Scientist: The target is a nitrogen-fixing NifU domain protein from Bacillota, or possibly one domain of it: MAWDRETLIQILIEEARNPRMRGRLDDADVTVTGGNPGCGDVVHIYLKGTGDGHGIAGVKFEGSGCNVSQAAASMLLQKVVDDGLTMDQVLHLRGEDMKQFVGESALATRPRCATLALSTLKEAVRQYRRQLRAEGKWQGPIDPTQESF

The starting design is a 75-residue minibinder: SERARFYRYGSRFNDLLQQLERAGAAADPDRDEIRDLRDQALLVTMDMYEQFDPAKVEDFFEVVGKDGFDAFFNR

Predicted starting complex, target first:
Amino acid sequence: MAWDRETLIQILIEEARNPRMRGRLDDADVTVTGGNPGCGDVVHIYLKGTGDGHGIAGVKFEGSGCNVSQAAASMLLQKVVDDGLTMDQVLHLRGEDMKQFVGESALATRPRCATLALSTLKEAVRQYRRQLRAEGKWQGPIDPTQESF
Amino acid sequence: SERARFYRYGSRFNDLLQQLERAGAAADPDRDEIRDLRDQALLVTMDMYEQFDPAKVEDFFEVVGKDGFDAFFNR
């Protein structure tokens, strides 16, 4: 891919103003809301699975709050879609992995903002799998990272 | 001061932009490195629009894109 400087800057401006992963997902299987107590950060995650408890067919977010929390949500969901992450891969992501999106400084000074979207997405995966289990469509662990605790 | 604060954000953005240009021009571009740099530049862009006058931020990006970082701060 060939970029010139002006084109790269324009892409950054457009994404900063209108994140492509922001919005509702009308056919979402689950919607989960996360927030940080005592501050105004709110993230709503809309998740659609592929039906087998492993794949993610769609994901979107809405919310309000500081730029760290909103950027983290946008960038995390872009990685999920672009890299085709599975639900187990999402559950294995750690809070420190968010530094790849918001940088080490933002994660160190504002860890609750930097990790809100990740914790909310993980809860959406867990709720989706609980729903599938209740329907007889999921027999595996809800969250393999928590069976060891 | 506001000028010093704007310079710090603009300097951070310009550093990331230069790293992006180098990463994209590499003989074997690293997609993960490029994505990480773009994500960090995006966050700085969002912070600038939140903290400063949007007209000044847009002027900064226009000048940097056409004439380079130093052109904005030397005028």
């Amino acid at each position: 891919m060939a970029w010139d400087r002006e084109t790269l800057i324009q892409i950054l401006i457009e994404e900063a103003r209108n994140p492509r992963m922001r919005g509702r997902l009308d056919d979402a299987d689950v919607t989960v809301t996360g927030g940080n107590p005592g501050c105004g950060d709110v993230v709503h995650i809309y998740l659609k699975g592929t039906g087998d408890g492993h794949g993610i067919a769609g994901v979107k977010f809405e919310g309000s709050g500081c730029n760290v929390s909103q950027a983290a949500a946008s960038m995390l969901l872009q990685k999920v879609v672009d890299d085709g992450l599975t639900m187990d891969q999402v559950l294995h992501l750690r809070g420190e992995d968010m530094k790849q999106f918001v940088g080490e400084s933002a994660l160190a000074t504002r860890p609750r903002c930097a990790t809100l979207a990740l914790s909310t997405l993980k809860e959406a995966v867990r709720q989706y799998r609980r729903q599938l289990r209740a329907e007889g469509k999921w027999q595996g662990p809800i969250d393999p990272t928590q069976e060891s605790f | 001061s506001e000028r010093a604060r704007f310079y710090r954000y603009g300097s951070r953005f310009n550093d990331l932009l230069q790293q992006l240009e180098r990463a994209g021009a590499a003989a074997d571009p690293d997609r993960d490195e490029i994505r990480d740099l773009r994500d960090q530049a995006l966050l700085v862009t969002m912070d600038m629009y939140e903290q400063f006058d949007p007209a000044k931020v847009e002027d900064f990006f226009e000048v940097v894109g056409k004439d380079g970082f130093d052109a904005f701060f030397n005028r």

Where do they meet?

Colleague: All the structures and binding outcomes here are computed predictions, with no experimental measurement behind them. Binder helices 1 and 3 lie against a target helix bearing R5, L8, I9, L12, I13 and R17. Binder helix 2 touches that same helix and extends across target N67, A71, M75, F101 and V102.

Scientist: What does D39N do in binder helix 2?

Colleague: It is predicted to bind much more tightly and becomes the current lead. The aspartate rests against target M75 and F101. Asparagine keeps the M75 contact, loses F101 and forms a hydrogen bond to the backbone of target Q100. A neutral amide probably suits this partly nonpolar spot because it is cheaper to bury than a carboxylate and can donate a hydrogen bond.

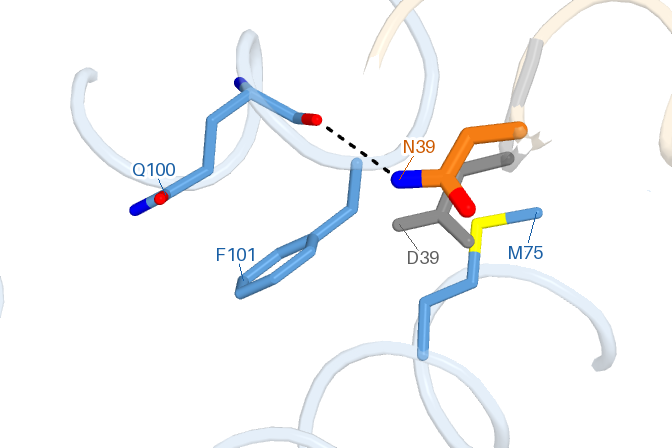
D39N, with the old side chain in gray, the new one in orange and target M75, Q100 and F101 in blue. Throughout, dashed lines are the polar contacts of just the one model drawn; only those that persist from model to model count as bonds in the text.

Scientist: And L42F, a turn along the same helix?

Colleague: Predicted affinity decreases, so leucine stays. It sits against target E15, A16 and M75. Phenylalanine touches those and adds target A71 and S74, while binder N39 gains target F101. More contact need not mean a better fit, and the rigid ring may be too bulky here.

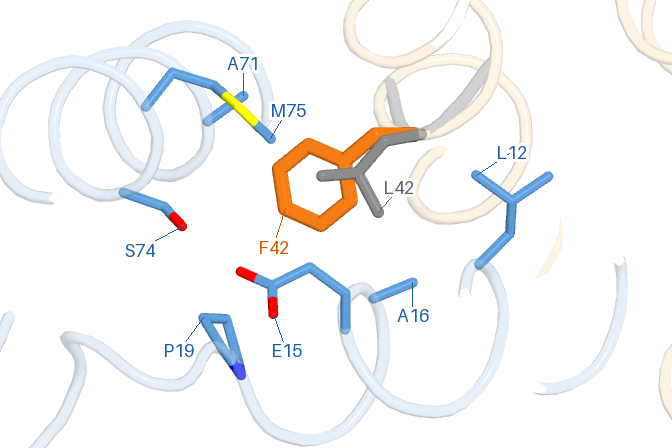
L42F among target L12, E15, A16, P19, A71, S74 and M75.

Scientist: How about M46S, also in helix 2?

Colleague: Predicted affinity is about the same, and the current lead keeps methionine. M46 spreads over target A16, N67, Q70 and A71, with a backbone hydrogen bond to N67. Serine only grazes A16 and N67, and binder L43 loses its N67 contact too. The contacts don't explain why so much can go at no clear cost.

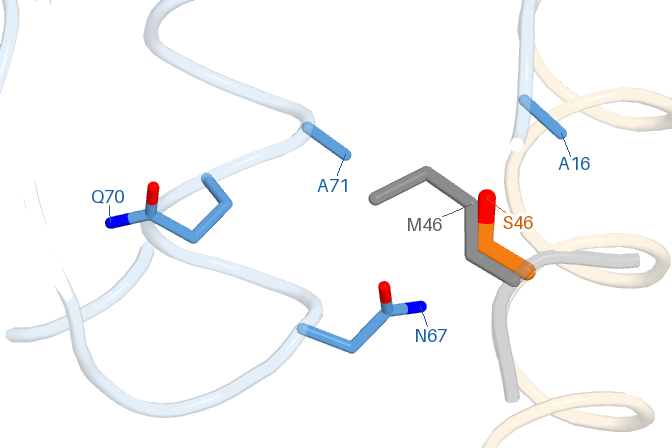
M46S beside target A16, N67, Q70 and A71.

Scientist: What happens with F61D in helix 3?

Colleague: That variant is expected to be a far weaker binder and is dropped. The phenylalanine covers target I9 and I13. With aspartate, the binder cannot be placed reliably, so its contacts are unknown. A short, charged side chain is presumably a poor partner for these isoleucines.

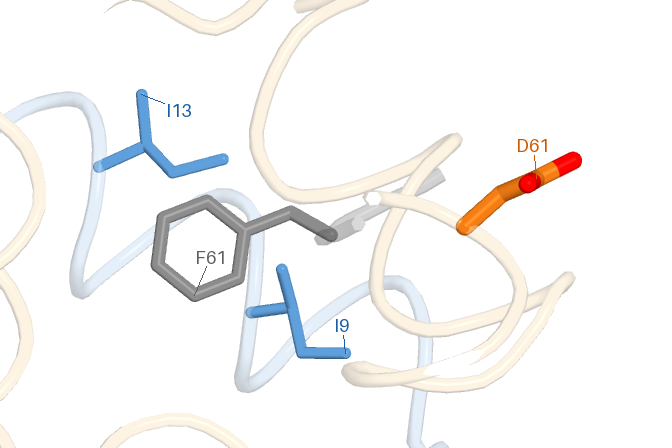
F61D overlaid on the earlier design's pose, with target I9 and I13.

Scientist: And P54E, earlier in helix 3?

Colleague: Predicted affinity increases, making D39N/P54E the current lead. Proline has no consistent contact with the target, whereas glutamate forms a salt bridge with target R17. That pairing is a plausible cause, though replacing proline could also affect the local backbone.

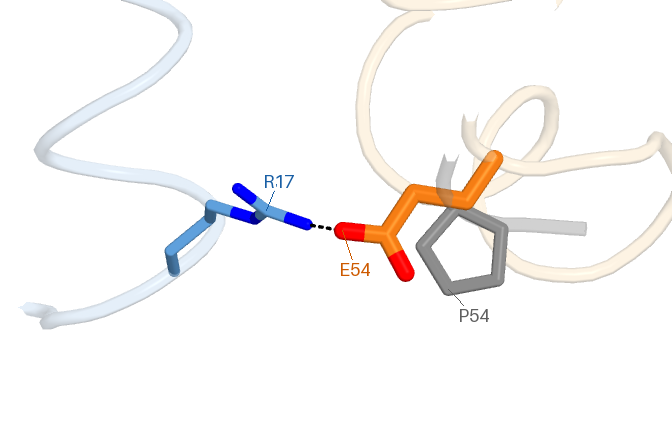
P54E with target R17.

Scientist: What does Y49M do in helix 2?

Colleague: It is predicted to bind about as tightly, and tyrosine is retained. Either side chain leans on target R17. In the variant, binder T45 shifts from target A16 to L12, and binder E54 loses its salt bridge to R17. Either something compensates, or that bridge is only part of what E54 offers.

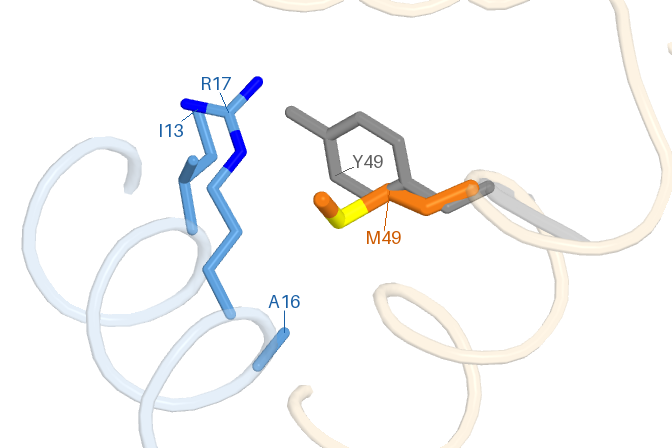
Y49M near target I13, A16 and R17.

Scientist: Over in helix 1, how does L17Y fare?

Colleague: Predicted affinity decreases sharply, so the current lead is unchanged. Both residues touch target R5, L8 and I9. With tyrosine, binder E21 loses its salt bridge to R5, while binder V64 gains a backbone hydrogen bond to R5 and binder Y49 reaches target I13. These shifts suggest that the larger ring disturbs a patch that leucine fits well.

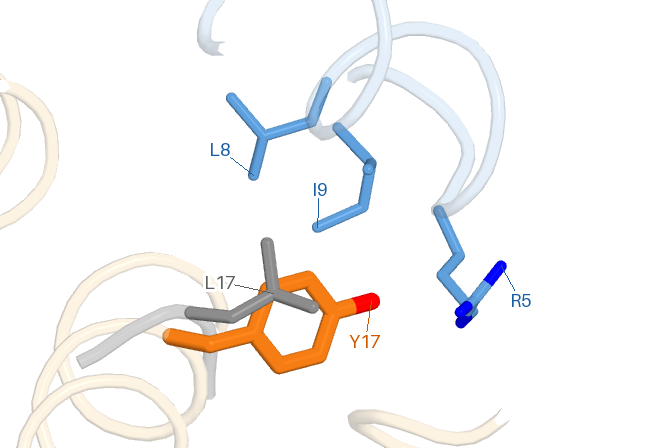
L17Y against target R5, L8 and I9.

Scientist: What about L43F in helix 2?

Colleague: It is predicted to bind more weakly and is not kept. Leucine contacts target V102, and phenylalanine adds target N67, V68 and A71. Its neighbours lose out, however: binder M46 gives up its packing and backbone hydrogen bond with N67, and binder D47 loses its hydrogen bond there. The ring seems to crowd them away.

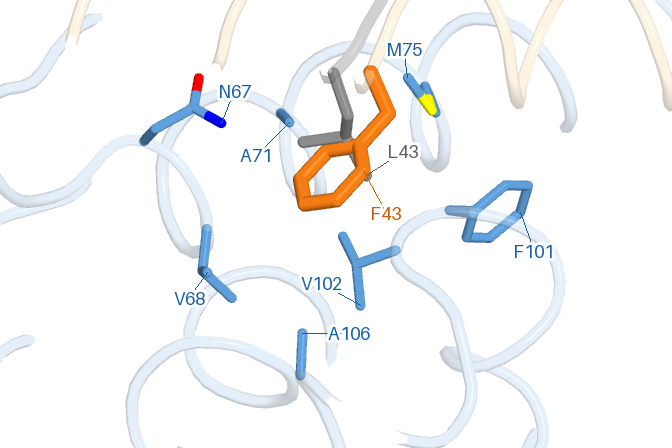
L43F among target N67, V68, A71, M75, F101, V102 and A106.

Scientist: And T45W, on that same helix?

Colleague: A much weaker binder is expected, so threonine remains. It sits against target A16, while the tryptophan variant has no trustworthy bound arrangement. The likely reason is that the helices approach too closely here to admit an indole ring.

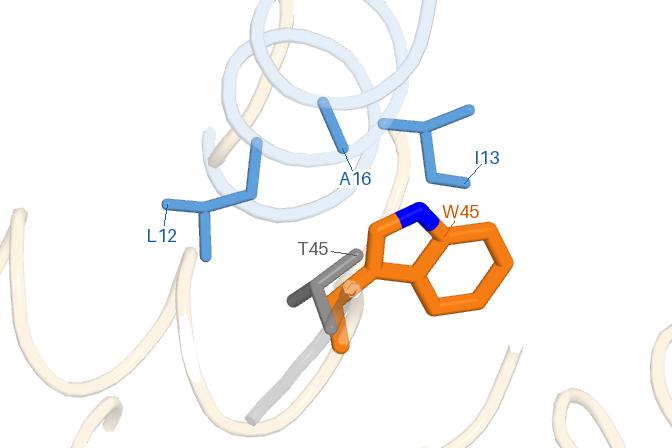
T45W overlaid on the earlier design's pose, with target L12, I13 and A16.

Scientist: What comes of D47E, two residues along?

Colleague: Predicted affinity decreases, and aspartate stays. D47 hydrogen-bonds to target N67, but glutamate merely touches it. Binder L42 gains target L12 and binder Y49 gains target I13, without making up the difference. The charge is unchanged, so the extra methylene probably puts the carboxylate out of position.

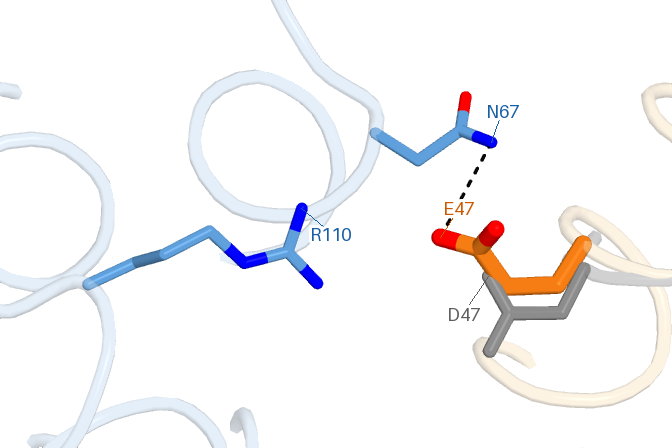
D47E with target N67 and R110.

Scientist: How does E21Q in helix 1 compare?

Colleague: Predicted affinity is essentially unchanged, and it is not carried forward. Glutamate's salt bridge with target R5 gives way to a hydrogen bond from glutamine to the backbone of target W3. Binder V64 also gains a backbone hydrogen bond to R5. The polar contacts appear to trade about evenly.

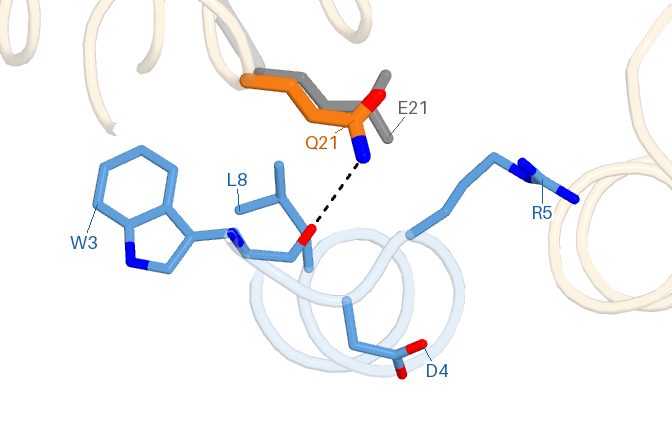
E21Q near target W3, D4, R5 and L8.

Scientist: And E58H in helix 3?

Colleague: This variant is expected to be a weaker binder, so glutamate is kept. E58 forms a salt bridge with target R17, while histidine finds no lasting partner on the target. Binder L42 and Y49 again pick up target L12 and I13, respectively. Histidine is mostly uncharged at neutral pH, so the lost attraction to arginine probably outweighs those gains.

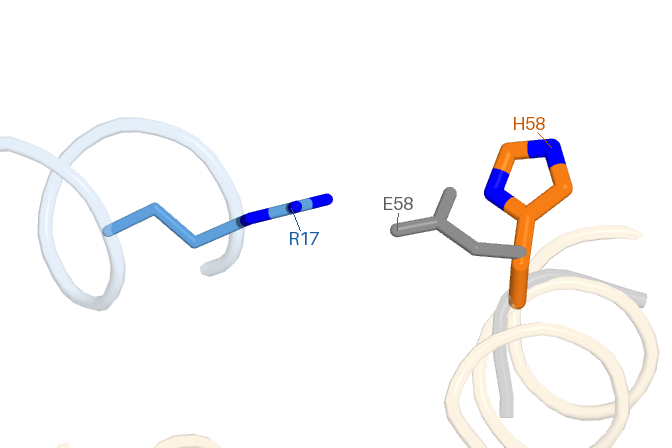
E58H with target R17.

Scientist: What does E50Y do in helix 2?

Colleague: It is predicted to bind more weakly than the current lead and is set aside. Glutamate hydrogen-bonds to target N67, whereas tyrosine just lies against it. As at binder position 47, simple contact seems a poor replacement for a well-placed hydrogen bond.

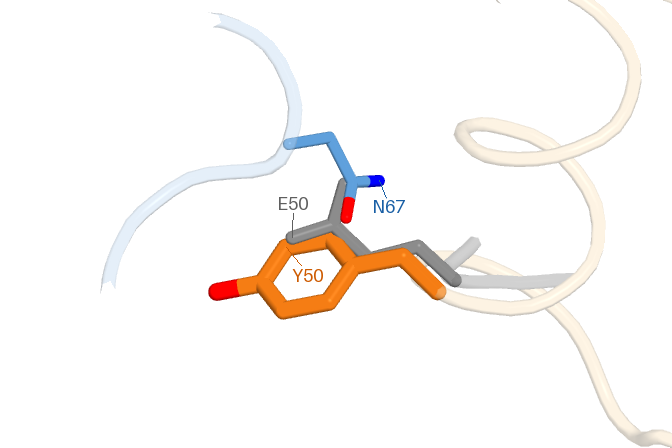
E50Y beside target N67.

Scientist: And A41Y, nearer the middle of that helix?

Colleague: Predicted affinity decreases greatly, so alanine stays. Both side chains touch target L12, but with tyrosine present, binder F13 loses its own contact with L12. Binder Y49 gains target I13. Alanine's small size probably lets helices 1 and 2 share L12, an arrangement the ring would obstruct.

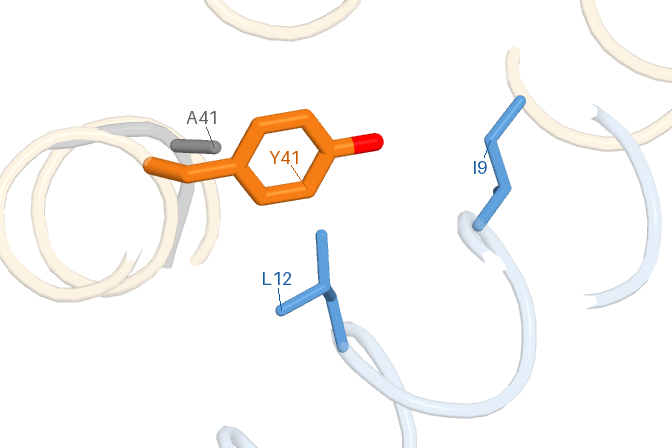
A41Y with target I9 and L12.

Scientist: Back at position 42, what about L42I?

Colleague: It is expected to be a stronger binder, and the current lead becomes D39N/L42I/P54E. Isoleucine meets the same target residues as leucine, E15, A16 and M75, while binder Y49 gains target I13. That gain also appears in variants predicted to bind more weakly, so the contacts don't settle the cause. Taken with L42F, the result suggests that shape matters more here than added bulk.

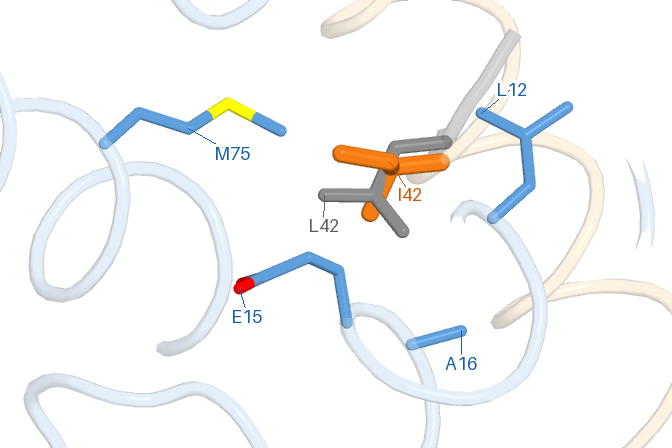
L42I among target L12, E15, A16 and M75.

Scientist: How does G24I in helix 1 turn out?

Colleague: It is expected to be a comparable binder, and glycine remains. The glycine backbone hydrogen-bonds to the backbone of target M1, whereas isoleucine nestles against target W3 and L8. The new nonpolar contact may simply offset the lost bond.

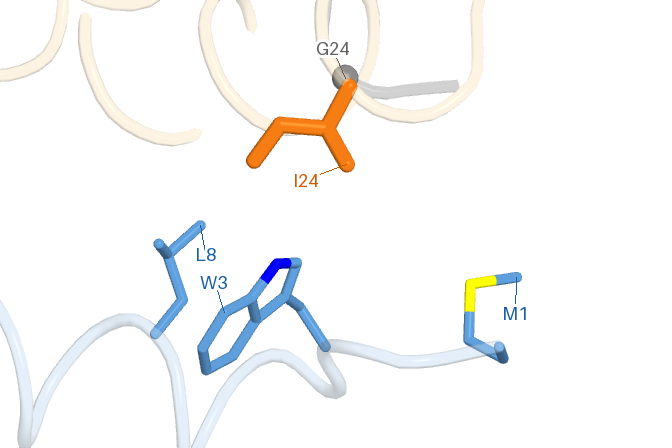
G24I near target M1, W3 and L8.

Scientist: What about D36R in helix 2?

Colleague: The variant is predicted to bind more tightly, so the substitution joins the current lead. Aspartate and arginine both only brush target Q100, and binder L20 loses contact with target L8, none of which explains the gain. Longer-range electrostatics or arginine's greater helix preference might contribute.

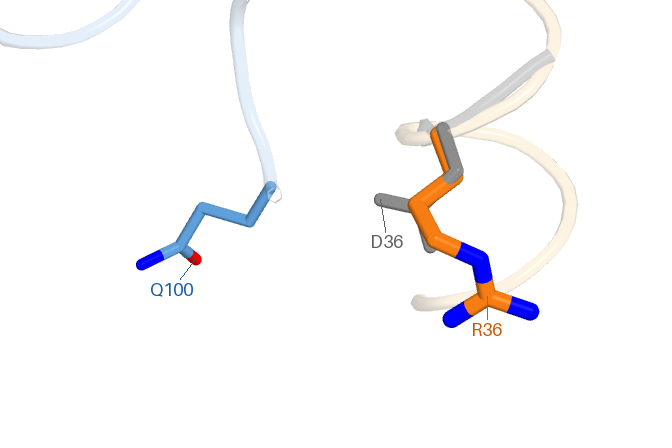
D36R beside target Q100.

Scientist: Which design comes out best overall?

Colleague: D36R/D39N/L42I/P54E, which is predicted to bind much more tightly than the start and has a confidently modelled interface. Its sequence is: SERARFYRYGSRFNDLLQQLERAGAAADPDRDEIRRLRNQAILVTMDMYEQFDEAKVEDFFEVVGKDGFDAFFNR

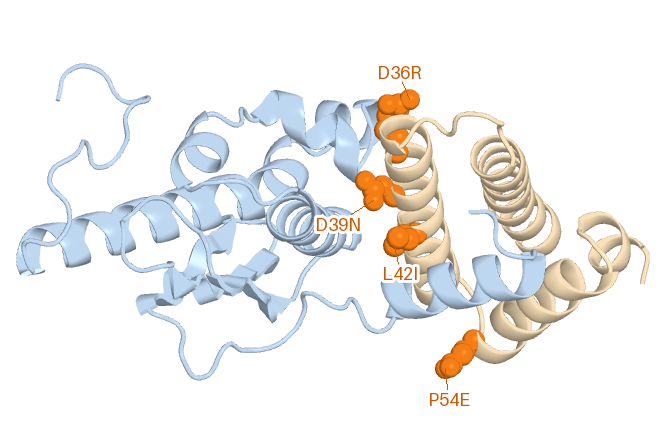
The final complex, with the target in pale blue, the binder in pale orange and the side chains of D36R/D39N/L42I/P54E as orange spheres.

Scientist: So what does this target want from a binder?

Colleague: The predictions favor closely fitted nonpolar side chains over target L8, I9, L12, I13 and A16. On the binder, that means leucine at 17, phenylalanine at 61, small residues at 41 and 45, and isoleucine at 42, with F13 also covering the patch.

Around it, they favor specific polar partners: a neutral amide at binder 39 for the backbone of target Q100, aspartate at 47 and glutamate at 50 for target N67, and glutamates at 54 and 58 for target R17. Arginine is preferred to aspartate at binder 36, for uncertain reasons. Binder positions 21, 24, 46 and 49 each tolerate the one alternative tried.

The changes to avoid are putting an acid at binder 61, removing the acid at 58, lengthening 47, and introducing aromatic rings at 17, 41, 42, 43, 45 or 50. At those positions the rings tried lower predicted affinity, even when they touch more of the target.